Reshaping an antibody interface on a CoA-binding domain protein

The target is a CoA-binding domain-containing protein from Bacteroidota, possibly a single domain of it.

Target sequence: MSKKTLVLGASLKAERYSNIVIHRLRKYNVETVAIGLRPGTIDDVAIDTDLVPYEDVDTVTLYLNPQRQEPYYEYILSLNPNRVIFNPGTENPTFYKKLQNDGVEVEVACTLVMLGTKQY

Starting antibody Fv: VH: EVQLVESGGGLVQPGGSLRLSCAASGFTFSNYVIHWVRQAPGKGLEWVAYIKVRSGRSSYADSVKGRFTISADTSKNTAYLQMNSLRAEDTAVYYCARLDRPVYRIGGVLSPKYLAYWGQGTLVTVSS VL: DIQMTQSPSSLSASVGDRVTITCRASQSIDNYLAWYQQKPGKAPKLLIYSASTLQSGVPSRFSGSRSGTDFTLTISSLQPEDFATYYCQQYENLRVTFGQGTKVEIK

Predicted structure:
Amino acid sequence: MSKKTLVLGASLKAERYSNIVIHRLRKYNVETVAIGLRPGTIDDVAIDTDLVPYEDVDTVTLYLNPQRQEPYYEYILSLNPNRVIFNPGTENPTFYKKLQNDGVEVEVACTLVMLGTKQY
Amino acid sequence: EVQLVESGGGLVQPGGSLRLSCAASGFTFSNYVIHWVRQAPGKGLEWVAYIKVRSGRSSYADSVKGRFTISADTSKNTAYLQMNSLRAEDTAVYYCARLDRPVYRIGGVLSPKYLAYWGQGTLVTVSS
Amino acid sequence: DIQMTQSPSSLSASVGDRVTITCRASQSIDNYLAWYQQKPGKAPKLLIYSASTLQSGVPSRFSGSRSGTDFTLTISSLQPEDFATYYCQQYENLRVTFGQGTKVEIK
């Protein structure tokens, strides 16, 4: 099963984890889409600034604090991913319940660690 | 026209197995959640299991967990309920049912989870 | 799992009567409650969703209401075709659960 991944909160700044994770996903040949505040390209992945209705997203990995997640609840649920990964600093128990009610897996983990240890 | 047609019911001894089928037509099967709901003779409705067809993610009622397996074959537009280690209390009419809306649609944040479409049911009798 | 307690288990009524059936949820389910009608030998039929919204084609004599975790199905003037068993169902999550049912019989 494809692990097509949406990186939500993508940054063009090379030192940011949301930038590094896009490079790492592409290194492992994971189909990757990205949404962030500023348009640009990381590796071969364009950053969309709109809520694009991507098809067949398996995983959403969050690089947004809980407050910034709130406008995206409806959007993320509408993608109906198999899982949502909450990276350090993004933990949001309110959103866990909404996801779990729809049968979406919640993983509280660092995406880079999961990729580096073959747990992705 | 949306249709769900159950089959595979019958008489089986305790400890036996049966596989039920739910043949679907008139909608994009892979975009939906399919439920099994059963009703013992003269009794109420009891939820059994659901499957998200595309991903295969599923969940089971405690009364059947470990004995029943729900699955789906998108190439045949059919959901299945494999029932093992059957008991007398599993005697029921088994319905498959579908949500009103697909789960893969933009703008459906809290996809309504009520069961809008039902098959006519298939009877399973577990008796010596 | 969320438990639904439905009452009464049965009732007898005459054509033209006002009929009231109640369900109580074991925890908050917002307005995520549906009502179904089932006639003997038939699959359940959806009457009401979102606690109070009538499904297309359902007569206006049916209505639903919510007060906290208490939900009510009302038939304002019972008709001969309304003699059936009625079920409430919570759908707060995909692990849906049903009340035990209310059989409405002719007096």

Heavy- and light-chain residues carry the prefixes H: and L:, and target residues have none. Numbering runs sequentially along each chain, not by an antibody scheme. Every structure and binding outcome here is computed, not measured.

The starting design sits across target loops and helices. In CDR-H2, H:K52, H:R54 and H:R57 make polar contacts with D56, N80 and the stretch from D102 to E105. CDR-H3 lies against P53, L77, N80 and D102, while CDR-L3 meets N101 and D102. Each trial makes one edit to the baseline, the best design so far.

Trial 1. H:R57N shortens a CDR-H2 arginine that packs against N82, hydrogen-bonds to the G103 backbone and forms a salt bridge with E105 on a target strand. The edit is predicted to impair binding and is dropped. The variant has no reliable pose, but asparagine probably lacks the reach and charge to engage E105.

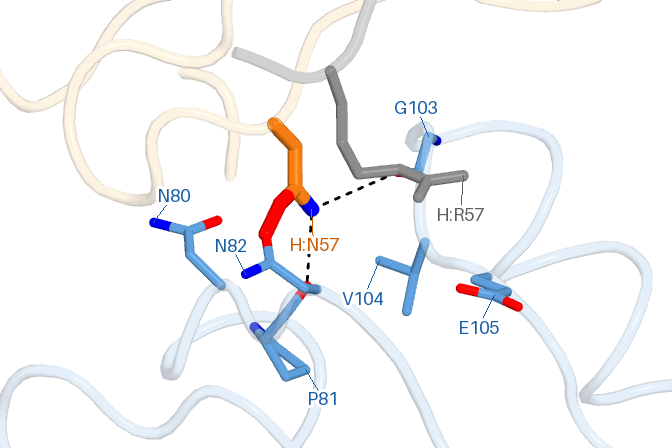
H:R57N near N82, G103 and E105, with the old side chain gray, the new one orange and target residues blue. These views use one predicted model apiece and draw its polar contacts as dashes; a bond that most other predictions lack is treated as absent in the text.

Trial 2. H:K113L puts leucine in place of a CDR-H3 lysine that rests against the helical residue D102 and pairs with its charge. This is predicted to impair binding, so lysine stays. The new placement is uncertain; leucine could offer packing, but cannot form the salt bridge.

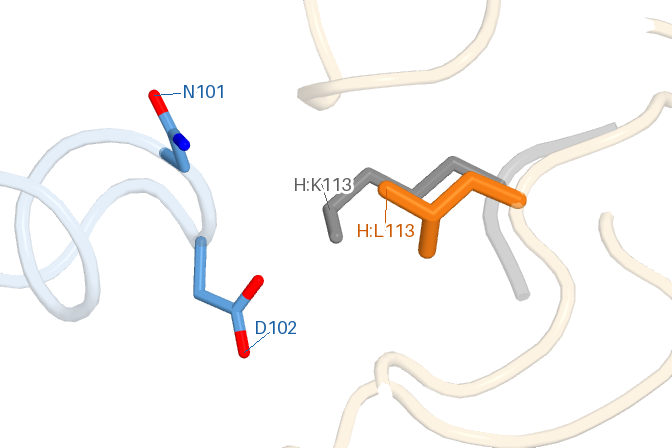
H:K113L, overlaid on the earlier pose, beside N101 and D102.

Trial 3. H:K52Y replaces the CDR-H2 lysine that hydrogen-bonds to N80 and the D102 backbone. Predicted binding is greatly impaired, and the edit is discarded. No dependable pose emerges. A rigid ring is likely a poor substitute for a flexible amine that can donate hydrogen bonds to both sites.

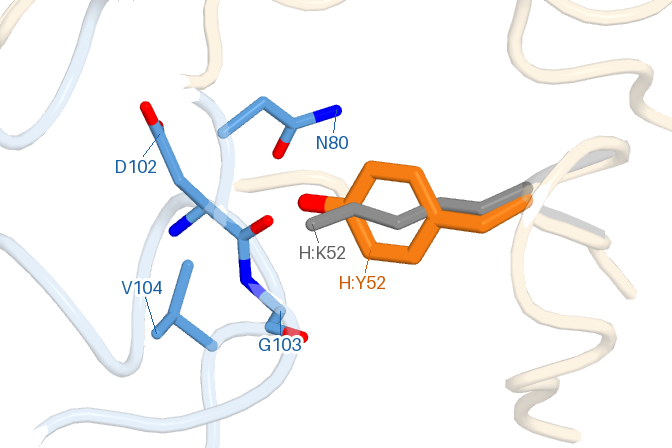
H:K52Y, overlaid on the earlier pose, near N80, D102 and G103.

Trial 4. H:K113N tries a short, polar residue in place of the lysine paired with D102. It is predicted to impair binding severely, and the baseline stands. The pose is unresolved, but the result suggests that polarity alone cannot replace lysine's length and charge.

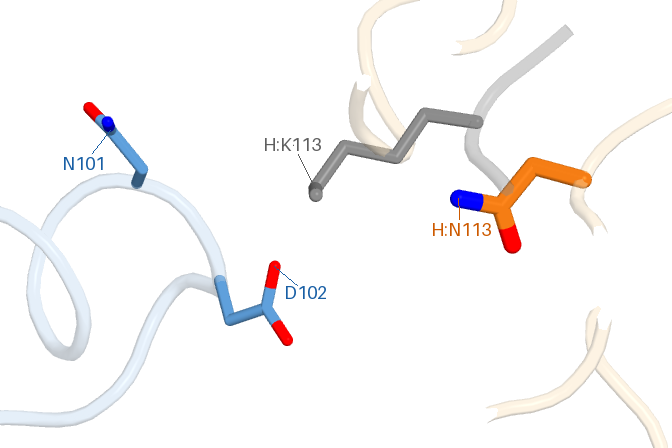
H:K113N beside N101 and D102.

Trial 5. H:L110I swaps a CDR-H3 leucine, packed against L77 on a target helix, for its isomer. The swap is predicted to improve binding and joins the baseline. Isoleucine still meets L77, so the contact stays hydrophobic. Branching nearer the backbone may fit this surface better or steady the loop.

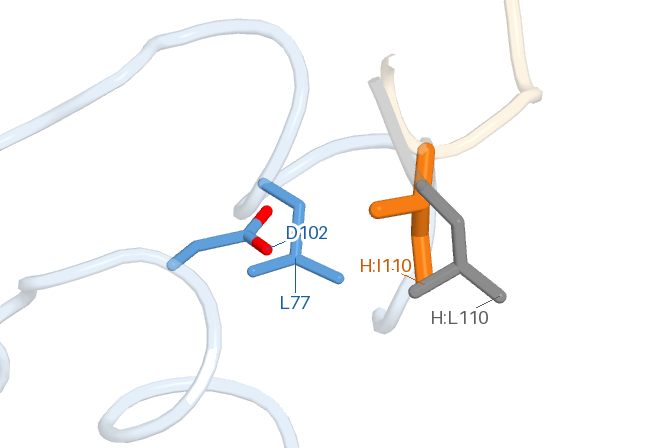
H:L110I with L77 and D102.

Trial 6. L:E92K reverses the charge of a CDR-L3 glutamate that, in the current baseline, forms a salt bridge with K97 and a hydrogen bond with N101. The reversal is predicted to impair binding sharply and is rejected. There is no trustworthy pose, though repulsion between the new lysine and K97 is plausible.

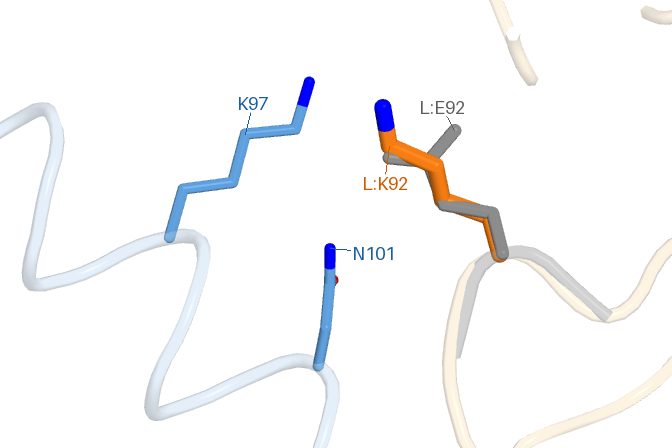
L:E92K, overlaid on the earlier pose, with K97 and N101.

Trial 7. H:Y104L trades a CDR-H3 tyrosine, which lies against the loop residue N80, for an aliphatic side chain. A large impairment of binding is predicted, so tyrosine remains. The variant cannot be placed with confidence. Leucine gives up both the ring and the hydroxyl, and either could matter on this polar surface.

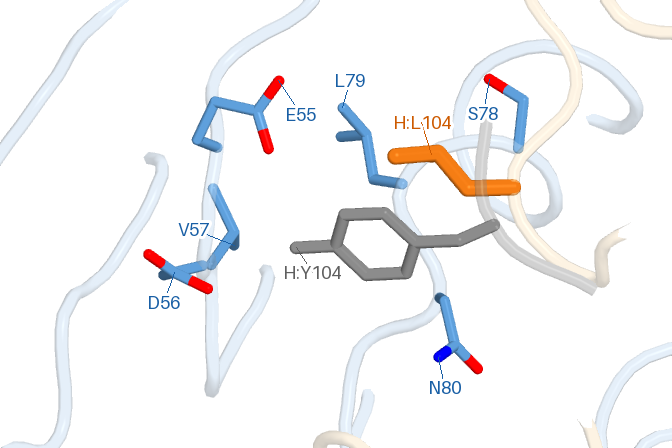
H:Y104L near E55, D56 and N80.

Trial 8. L:E92N makes the glutamate that contacts K97 and N101 shorter and neutral. This edit is predicted to impair binding greatly and is set aside. Its pose is also uncertain. Repulsion cannot explain both substitutions here, so losing glutamate's charge or reach is the likelier shared cause.

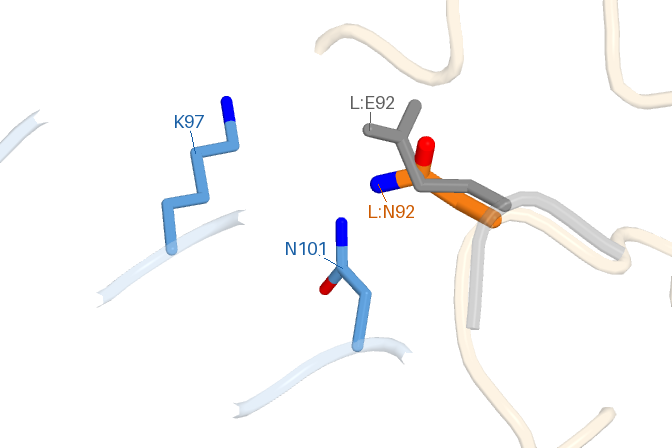
L:E92N with K97 and N101.

Trial 9. L:L94T alters a CDR-L3 leucine whose side chain packs against D102 and whose backbone hydrogen-bonds to that of N101. Binding is predicted to be badly impaired, and leucine is kept. No firm pose results. Threonine has the same backbone groups, but its smaller side chain may not hold them in position.

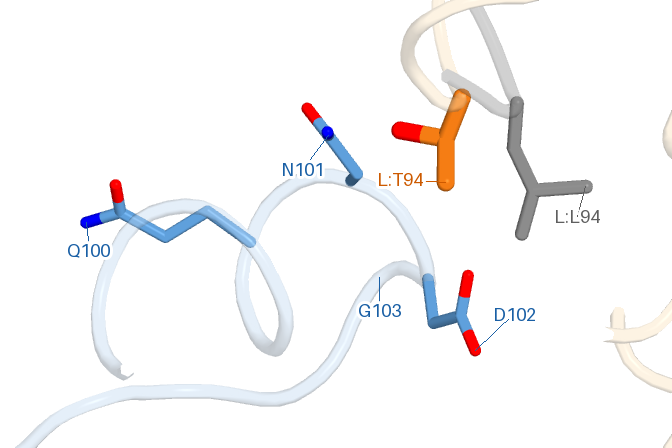
L:L94T, overlaid on the earlier pose, near N101 and D102.

Trial 10. H:I106L moves the branch point of a CDR-H3 isoleucine that now only grazes S78. The change is predicted to impair binding substantially and is not kept. The pose is unreliable, and so faint an original contact does not explain the result. An effect on loop shape is possible.

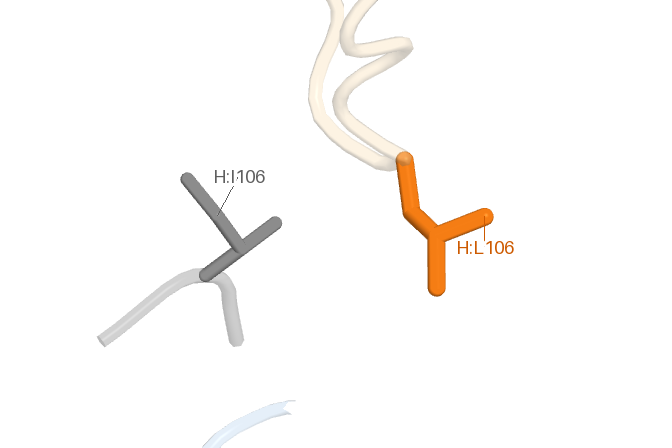
H:I106L, overlaid on the earlier pose, with no target residue close enough to draw.

Trial 11. H:K113Y offers D102 an aromatic ring and a hydroxyl in place of its lysine partner. The prediction is a severe impairment of binding, so the baseline holds. Again the placement is doubtful. Hydrophobic, polar and aromatic replacements all lose ground, pointing to the positive charge they all lack.

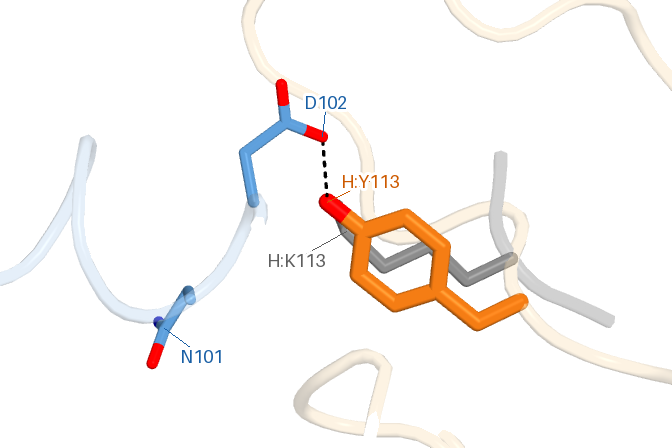
H:K113Y beside N101 and D102.

Trial 12. H:Y104D puts a small acid where tyrosine leans on N80. It is predicted to impair binding heavily and is dropped. No convincing pose is found. As with leucine, tyrosine's shape is lost, and the nearby acids E55 and D56 may add repulsion.

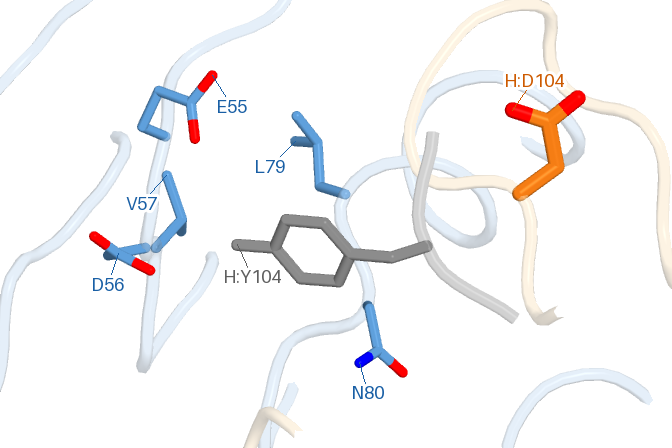
H:Y104D near E55, D56 and N80.

Trial 13. L:L94N substitutes an amide of similar shape for the leucine at N101 and D102. Predicted binding is strongly impaired, and the edit goes no further. The pose is ill-defined. Together with threonine, this suggests that the position needs nonpolar bulk, even beside polar target residues.

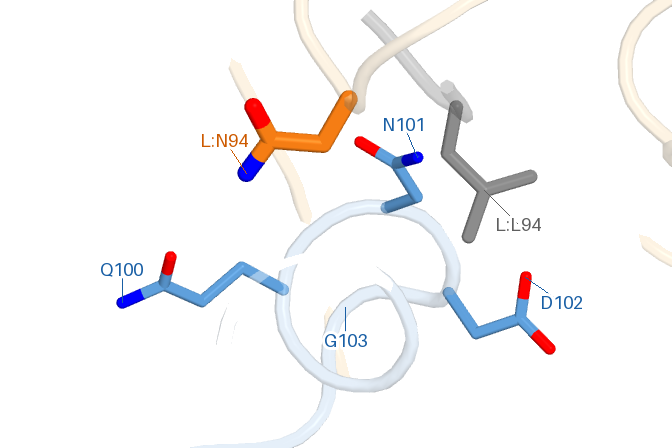
L:L94N, overlaid on the earlier pose, near N101 and D102.

Trial 14. H:Y104F removes only the hydroxyl from the tyrosine against N80. This is predicted to impair binding markedly, so tyrosine stays. The variant has no secure pose. All three replacements lack the phenolic hydroxyl, which implicates it, although the baseline shows no hydrogen bond from it to the target that would explain why.

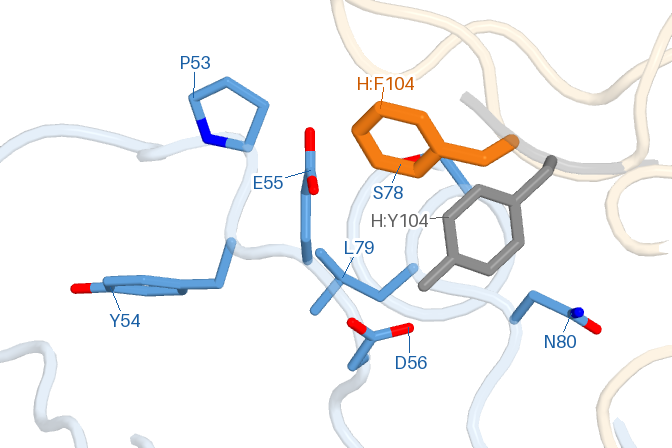
H:Y104F near P53, E55, D56 and N80.

Trial 15. L:N93S shrinks a CDR-L3 asparagine that packs against N101. The edit is predicted to improve binding and is carried forward. Serine keeps that contact, while neighboring L:E92 loses its salt bridge to K97. A smaller residue may let the loop settle against the helix, but the contacts do not account for the gain.

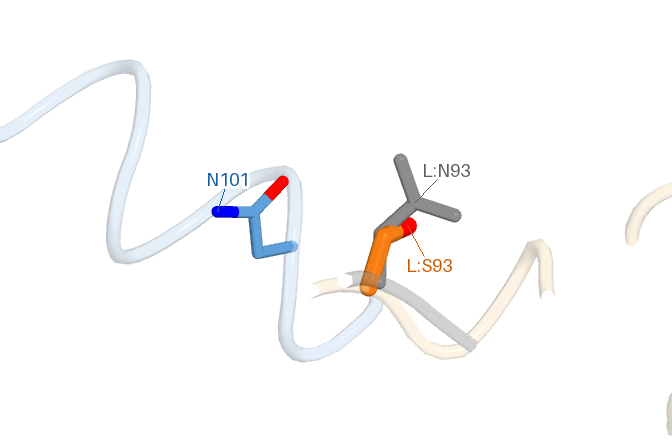
L:N93S beside N101.

Trial 16. H:I106T gives a smaller, polar side chain to a position where isoleucine now has no consistent target contact. It is predicted to improve binding greatly and enters the baseline. Threonine only brushes S78, but H:R105 gains a salt bridge with E55 and H:I110 now packs against S78, while L:E92 loses its hydrogen bond to N101. The benefit is probably indirect. Unlike leucine, threonine keeps isoleucine's branching near the backbone, and its polarity may better suit an exposed loop position.

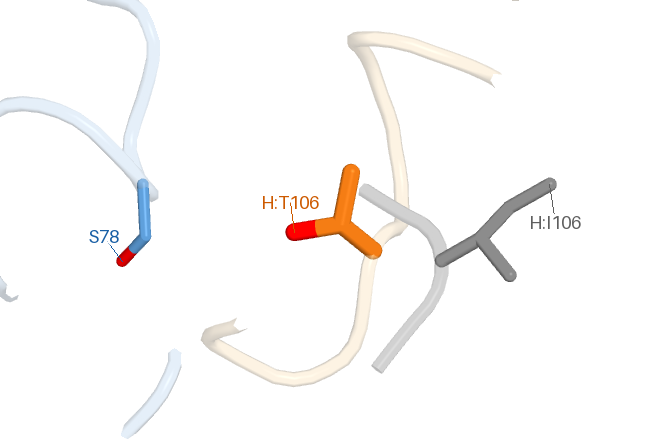
H:I106T beside S78.

The best design combines H:L110I, L:N93S and H:I106T. It is predicted to bind far better than the start, and its modelled interface is confident.

Final design: VH: EVQLVESGGGLVQPGGSLRLSCAASGFTFSNYVIHWVRQAPGKGLEWVAYIKVRSGRSSYADSVKGRFTISADTSKNTAYLQMNSLRAEDTAVYYCARLDRPVYRTGGVISPKYLAYWGQGTLVTVSS VL: DIQMTQSPSSLSASVGDRVTITCRASQSIDNYLAWYQQKPGKAPKLLIYSASTLQSGVPSRFSGSRSGTDFTLTISSLQPEDFATYYCQQYESLRVTFGQGTKVEIK

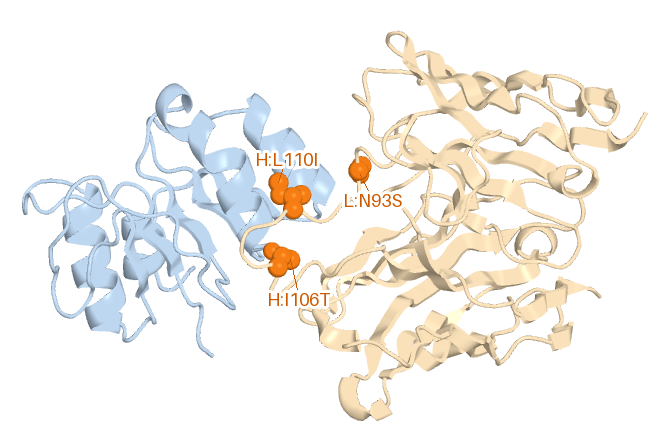
The final complex, with the target pale blue, the binder pale orange and side chains that differ from the start as orange spheres.

Against this target, the predictions favor long, positively charged side chains facing acids and backbone carbonyls. H:K113 pairs with D102, H:R57 with E105 and H:R105 with E55, while H:K52 hydrogen-bonds to N80 and the backbone of D102 and G103. Nonpolar packing comes from H:I110 against E74, L77 and S78, and from L:L94 against D102. Backbone hydrogen bonds from H:V103 to N80 and from L:L94 to N101 complete the fit. Small polar residues are favored at the edges, with serine at L:93 and threonine at H:106.

The predictions argue against neutral replacements for H:K52, H:R57 or H:K113, polar residues at L:94 and leucine at H:106. They also favor keeping H:Y104 and L:E92: neither makes a steady target contact in the final model, yet every replacement tried on an earlier baseline is predicted to impair binding greatly.